User: The target is a DUF3240 domain-containing protein from Fusobacteriales.

Target sequence: MYFMFLKIIDIDYKDDIFLALESVEIDKASYVEGNNLDSILRDEMPIFKGFFKTEEDKSKKVILITALVKEKKQIDDFINILKEADIDIENDDIIRVVAWKVDYIFDKIEKS

Starting binder: SLLKQGERLKKVALQAFYFRASLANKEERKELKVGYKQAVRSIRARYVAEAKSEEEKEAMRKIAKEIIEEIDAVN

The two are predicted to dock like this:
């Protein structure tokens, strides 16, 4: 059992990411919409203002997803689905995934 | 752009469906087809609502139709 933390850096990919997660049965997931701290710091702290290129239409939003994942393979398959769909997650800032083994879980008792 | 999002959606939706369908039996595949088509229609509706022109709306409808047809072709 793994705890997965997934950040959608480019939220234009939200639907793509959600469909891919569904397909690998990562179904105990929750998400929140958050703010991209780098963009906020750039706009609200003038000392950084000169270091960044002006990029119109860049979202300042991110999506943070947490999930319990039974097998590491489900995460590997998720990554492969995106690559096979020509989403260049290796070269572009689209997502970031980390996961670790869980030492303790409290959840409902499954019957059967 | 919205059109780029739609073309990308087509690739991801089909890859996601083909992966899941390859692991399913015949009865599970029937349910998967219904579920994926419903998801595609829901996304189409949102993309059409976000579109800025009739050309974009029609492009999104065409893309969704193409996805649904490919899903339906799987036995």
């Amino acid at each position: 059992m793994y705890f997965m933390f997934l950040k959608i850096i480019d939220i234009d990919y939200k639907d793509d990411i959600f469909l891919a997660l569904e397909s690998v049965e990562i179904d105990k997931a929750s998400y929140v919409e958050g703010n991209n701290l780098d963009s906020i710091l750039r706009d609200e702290m003038p000392i950084f203002k000169g270091f960044f290129k002006t990029e119109e239409d860049k979202s300042k939003k991110v999506i943070l997803i947490t999930a319990l994942v039974k097998e590491k393979k489900q995460i590997d398959d998720f990554i492969n689905i995106l690559k096979e769909a020509d989403i260049d997650i290796e070269n572009d800032d689209i997502i970031r995934v980390v996961a670790w083994k869980v030492d303790y879980i409290f959840d409902k008792i499954e019957k059967s | 752009s919205l059109l780029k999002q739609g073309e990308r959606l087509k690739k991801v939706a089909l890859q996601a469906f083909y992966f899941r369908a390859s692991l399913a039996n015949k009865e599970e595949r029937k349910e998967l087809k219904v579920g994926y088509k419903q998801a595609v229609r829901s996304i189409r509706a949102r993309y059409v609502a976000e579109a800025k022109s009739e050309e974009e709306k029609e492009a999104m409808r065409k893309i969704a139709k193409e996805i649904i047809e490919e899903i339906d072709a799987v036995n």

All structures and effects here are computational predictions, judged at the interface rather than measured.

What does the binder substitution R8Y do?

Model: Its predicted effect is negative. On the binder's first helix, R8 forms a salt bridge with target D16, hydrogen-bonds to the D12 backbone and touches Y13 and I87. Tyrosine lacks the positive charge, which may be why this candidate has no reliable placement.

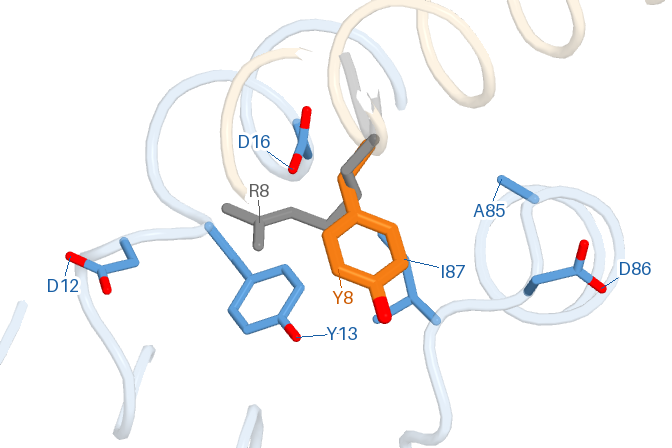
R8Y, with the old side chain gray, the new one orange and target D12, Y13, D16 and A85 to I87 blue. In every panel, a dashed line is a polar contact in that particular model; some don't hold up in repeat predictions, and the text doesn't count them.

User: What about R8H, F19A and R46H together?

Model: The predicted effect is strongly negative, and the binding mode is uncertain. Binder R8 and R46 pair with target D16 and D15 respectively, roles that mostly neutral histidine is unlikely to fill. Alanine also removes the ring that F19 rests against target V24, D77 and I81. Any of these losses could contribute.

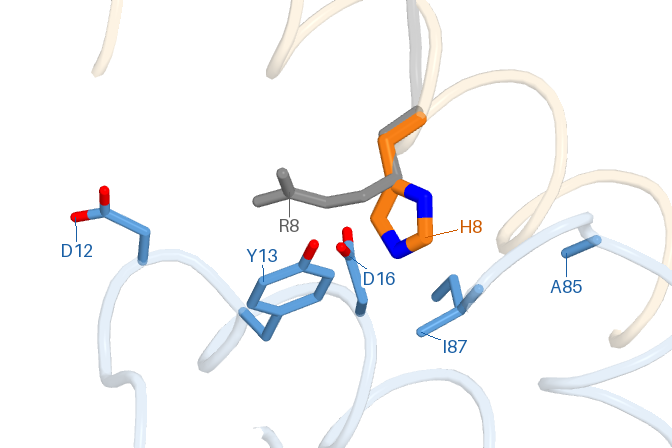
R8H overlaid on the parent's pose, near target D12, Y13 and D16.

User: How do L9F and R20H fare?

Model: Together they have a strongly positive predicted effect and give the new parent sequence. On the first helix, L9 only grazes target D15, D16 and L19, whereas the larger F9 settles against D15 and L19. H20 keeps arginine's contacts with target S23 and E25, trading the E25 salt bridge and a hydrogen bond to the E22 backbone for a hydrogen bond to E25.

Elsewhere, binder A16 and Y36 now meet target L19, binder Q5 switches from touching target D12 to hydrogen-bonding with its backbone, and binder R8 loses packing against target D16 but keeps the salt bridge. Better burial of target L19 may explain the gain, though neither substitution is isolated.

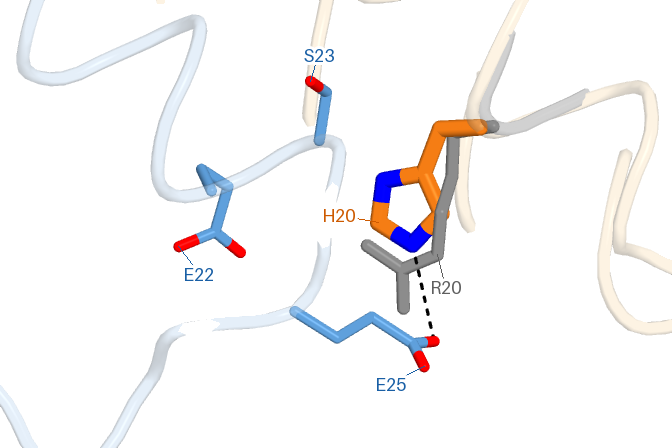
R20H beside target E22, S23 and E25.

User: What happens with R8W and Q15L?

Model: The prediction is strongly negative. Tryptophan cannot reproduce the R8 salt bridge to target D16, while leucine replaces a first-helix glutamine lying against target E84 and A85. With no dependable model of the complex, their roles remain unresolved.

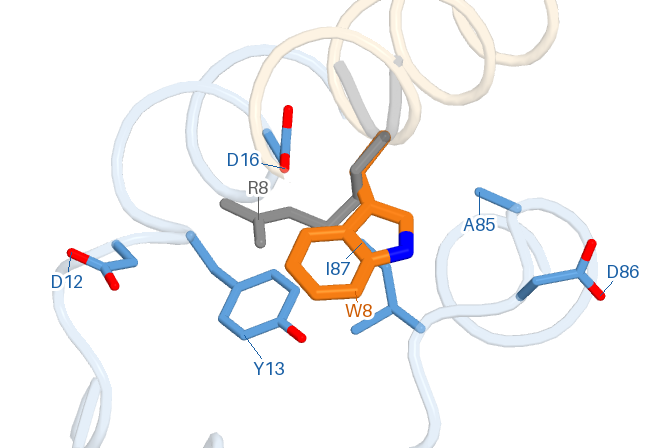
R8W with target D12, Y13, D16 and I87.

User: And R8K with Q15Y?

Model: This pair has a strongly negative predicted effect. K8 touches target D86 and I87, losing arginine's links to D12, Y13 and D16, which suggests that charge alone does not preserve them. Y15 retains target E84 but loses A85, and binder R46 sits near the similarly charged target K14.

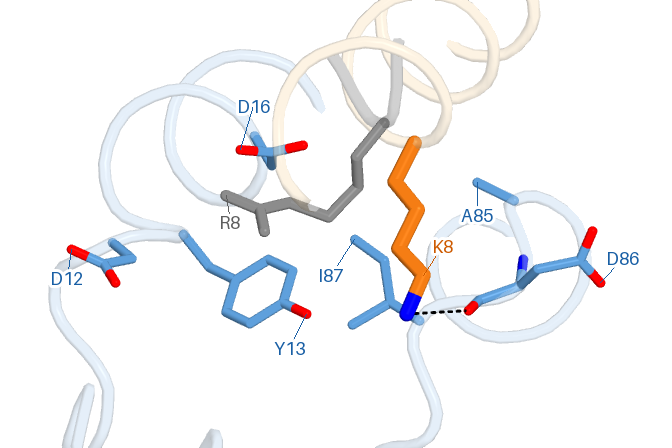
R8K among target D12, Y13, D16, D86 and I87.

User: What do F9Y, V12Q and I43W do?

Model: Their predicted effect is strongly negative, leaving no trustworthy arrangement. In the parent sequence, F9 covers target D15 and L19, V12 nestles against target D16, A85 and I87, and second-helix I43 meets target D15. Added polarity or bulk could disturb these fits.

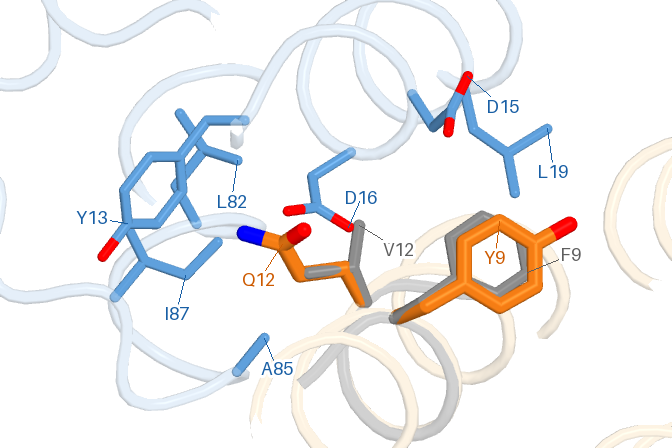
V12Q and F9Y overlaid on the parent's pose, with target D15, D16, L19, A85 and I87.

User: How about V12F, F19H and H20E?

Model: The effect is predicted to be strongly negative. The new contacts are uncertain, but phenylalanine may crowd valine's site, histidine offers target V24 and I81 a more polar ring, and glutamate may repel target E25.

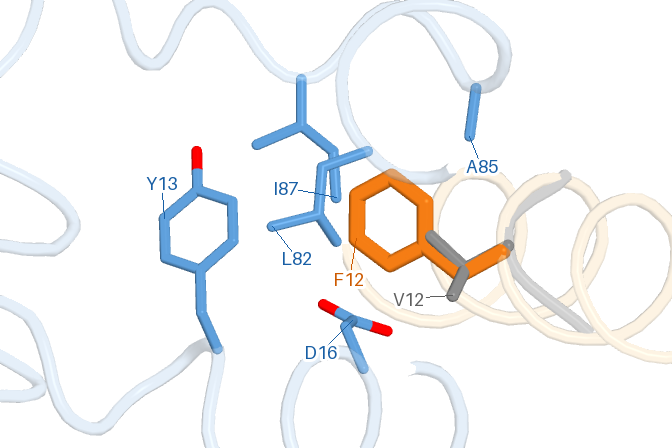
V12F overlaid on the parent's pose, near target D16, A85 and I87.

User: What comes of V12P, F19L and R46N?

Model: This candidate is strongly negative in the prediction and cannot be placed reliably. Proline may distort the first helix, leucine offers less surface to target V24 and I81, and asparagine gives up the salt bridge to target D15.

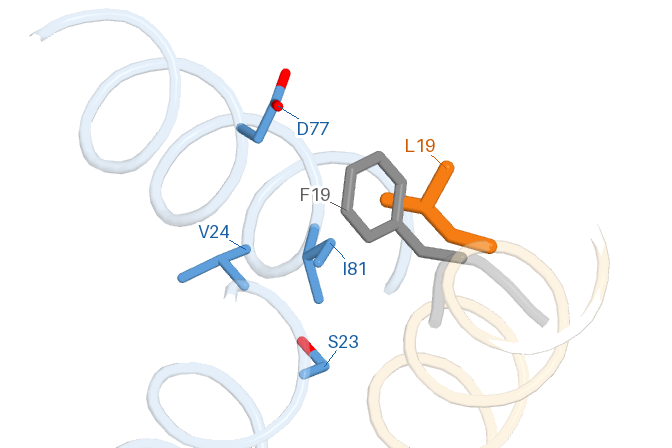
F19L overlaid on the parent's pose, with target S23, V24, D77 and I81.

User: What about H20N alone?

Model: Its predicted effect is strongly negative. Binder H20 lies against target S23 and E25 and hydrogen-bonds to the latter. Asparagine can also form hydrogen bonds, so the ring's reach or shape may matter, although no clear pose emerges to confirm this.

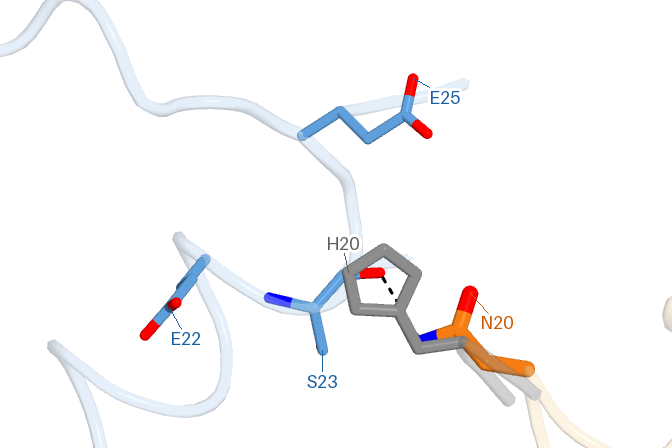
H20N beside target E22, S23 and E25.

User: And A13T with A16M?

Model: The predicted effect is strongly negative, with the docking unresolved. Both first-helix alanines face target L19, with binder A13 just brushing it and A16 in firmer contact. Larger side chains may not fit there.

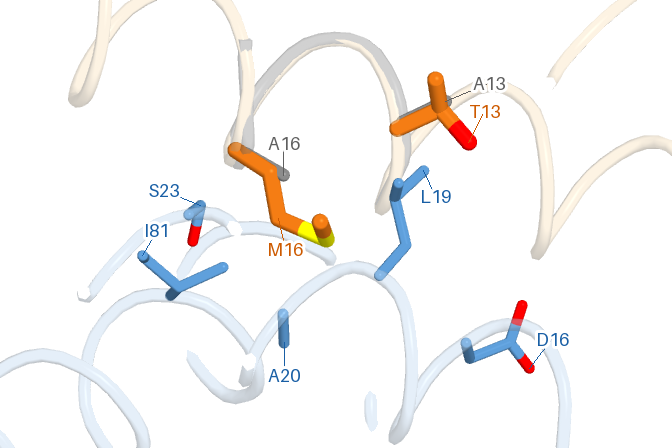
A16M and A13T overlaid on the parent's pose, near target L19, A20 and S23.

User: What does Y36I do?

Model: It has a strongly negative predicted effect. Y36 reaches from the binder's second helix to target L19. The shorter, branched isoleucine probably cannot span that gap, though its own contacts are uncertain.

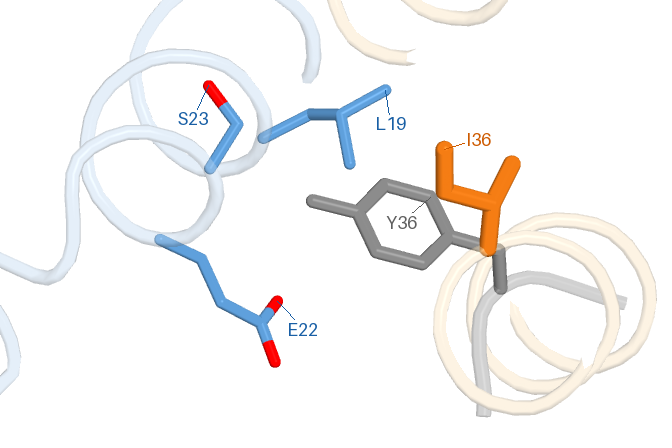
Y36I with target L19, E22 and S23.

User: How does A16L fare?

Model: The prediction is strongly negative and offers no convincing complex. Leucine is hydrophobic, like the alanine resting on target L19, so size is the likely problem. That also fits the candidate containing A16M.

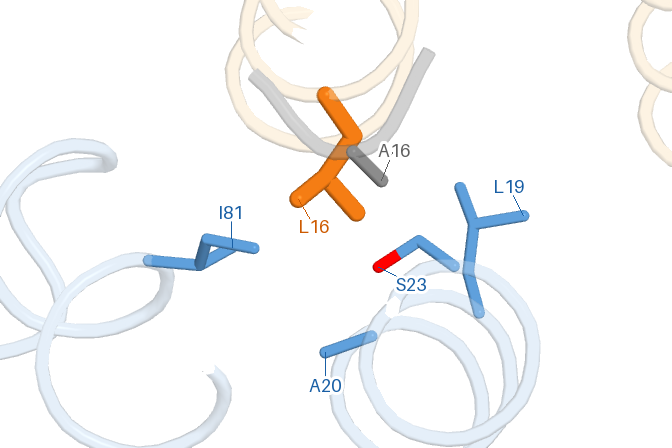
A16L near target L19, A20, S23 and I81.

User: What about F19Y?

Model: The predicted effect is negative. Y19 keeps the ring's contacts with target V24, D77 and I81, adding contact with S23 and a hydrogen bond to D77. These contacts do not explain the decline, though partly burying a hydroxyl may carry a cost.

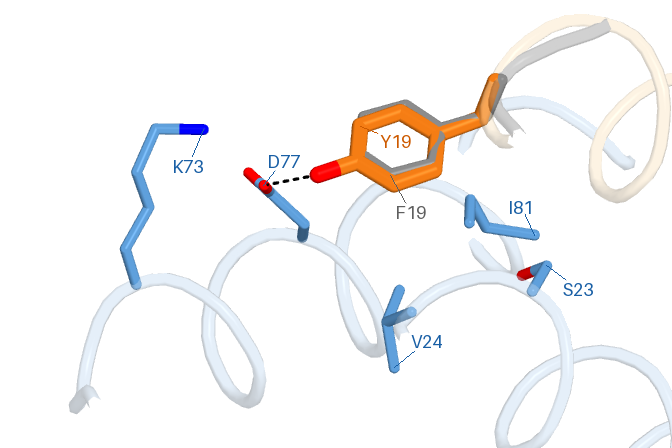
F19Y among target S23, V24, K73, D77 and I81.

User: What happens with Y47R?

Model: Its predicted effect is positive, and it joins L9F and R20H in the parent sequence. On the second helix, tyrosine's hydrogen bond to target D15 becomes a salt bridge. A positive side chain plausibly suits this acidic spot better.

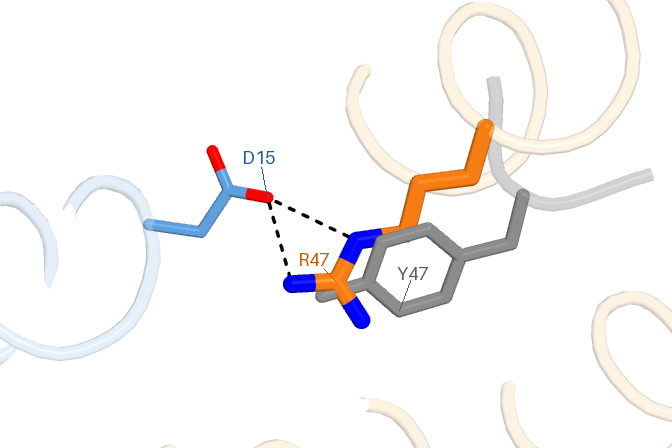
Y47R beside target D15.

User: And Q5Y with R8L?

Model: The pair has a negative predicted effect. Binder Q5 only skims target D12 in this parent sequence, while Y5 leans on D12 and Y13. However, L8 touches only target D86, giving up arginine's interactions with D12, Y13, D16 and I87. That loss may outweigh the added packing.

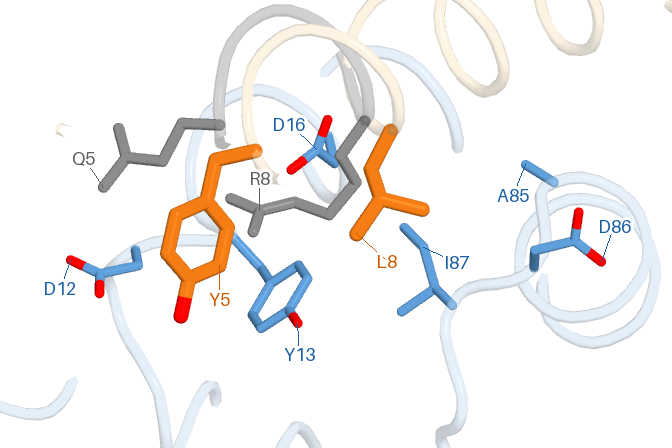
R8L and Q5Y with target D12, Y13, D16, D86 and I87.

User: What do Q15L, L23K and Q38N do?

Model: Their predicted effect is positive, and all three enter the parent sequence. Binder Q15 touches target I81 and hydrogen-bonds to E84, whereas L15 lies against target E84 and A85. Binder position 23 goes from no stable contact to a potentially repulsive lysine near target K73, and position 38 has no lasting contact either way.

Nonpolar packing by L15 may help, but the contacts do not settle the cause. Its presence here suggests that R8W is the main liability in their earlier pairing.

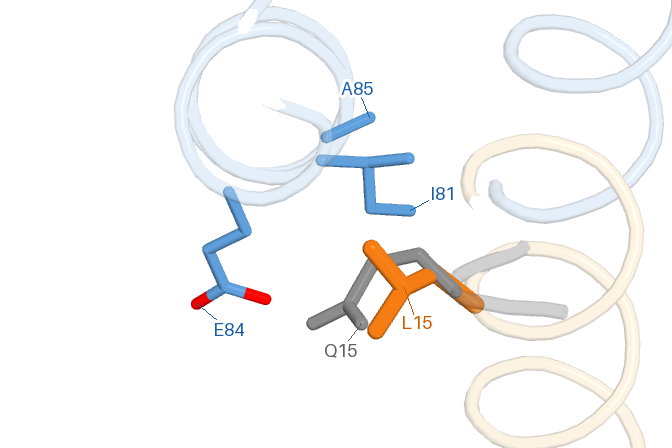
Q15L beside target I81, E84 and A85.

User: Which design comes out best overall?

Model: The candidate carrying L9F, Q15L, R20H, L23K, Q38N and Y47R does. Its predicted effect relative to the start is strongly positive, and its interface is modelled with confidence.

Final binder: SLLKQGERFKKVALLAFYFHASKANKEERKELKVGYKNAVRSIRARRVAEAKSEEEKEAMRKIAKEIIEEIDAVN

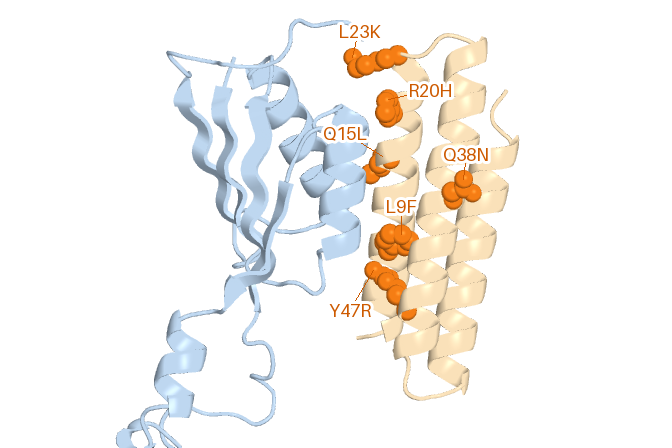
The final complex, with the target pale blue, the binder pale orange and side chains that differ from the start as orange spheres.

User: What does this target want from a binder?

Model: The predictions favor a closely fitted hydrophobic center. Binder F9, a small A16 and aromatic Y36 surround target L19. Binder V12 and L15 meet target A85, and binder F19 covers target V24 and I81.

Around that center, they favor positive side chains facing acids: binder R46 and R47 at target D15, and binder K11 at target D86. Histidine is preferred at binder position 20, against target S23 and E25. Every candidate replacing binder R8 does worse, although the final model shows it only touching target Y13 and I87.

The predictions argue against enlarging binder A16, adding a hydroxyl to F19, or shortening H20 to asparagine or Y36 to isoleucine. Replacing binder V12 also looks risky, though that evidence comes only from combined substitutions.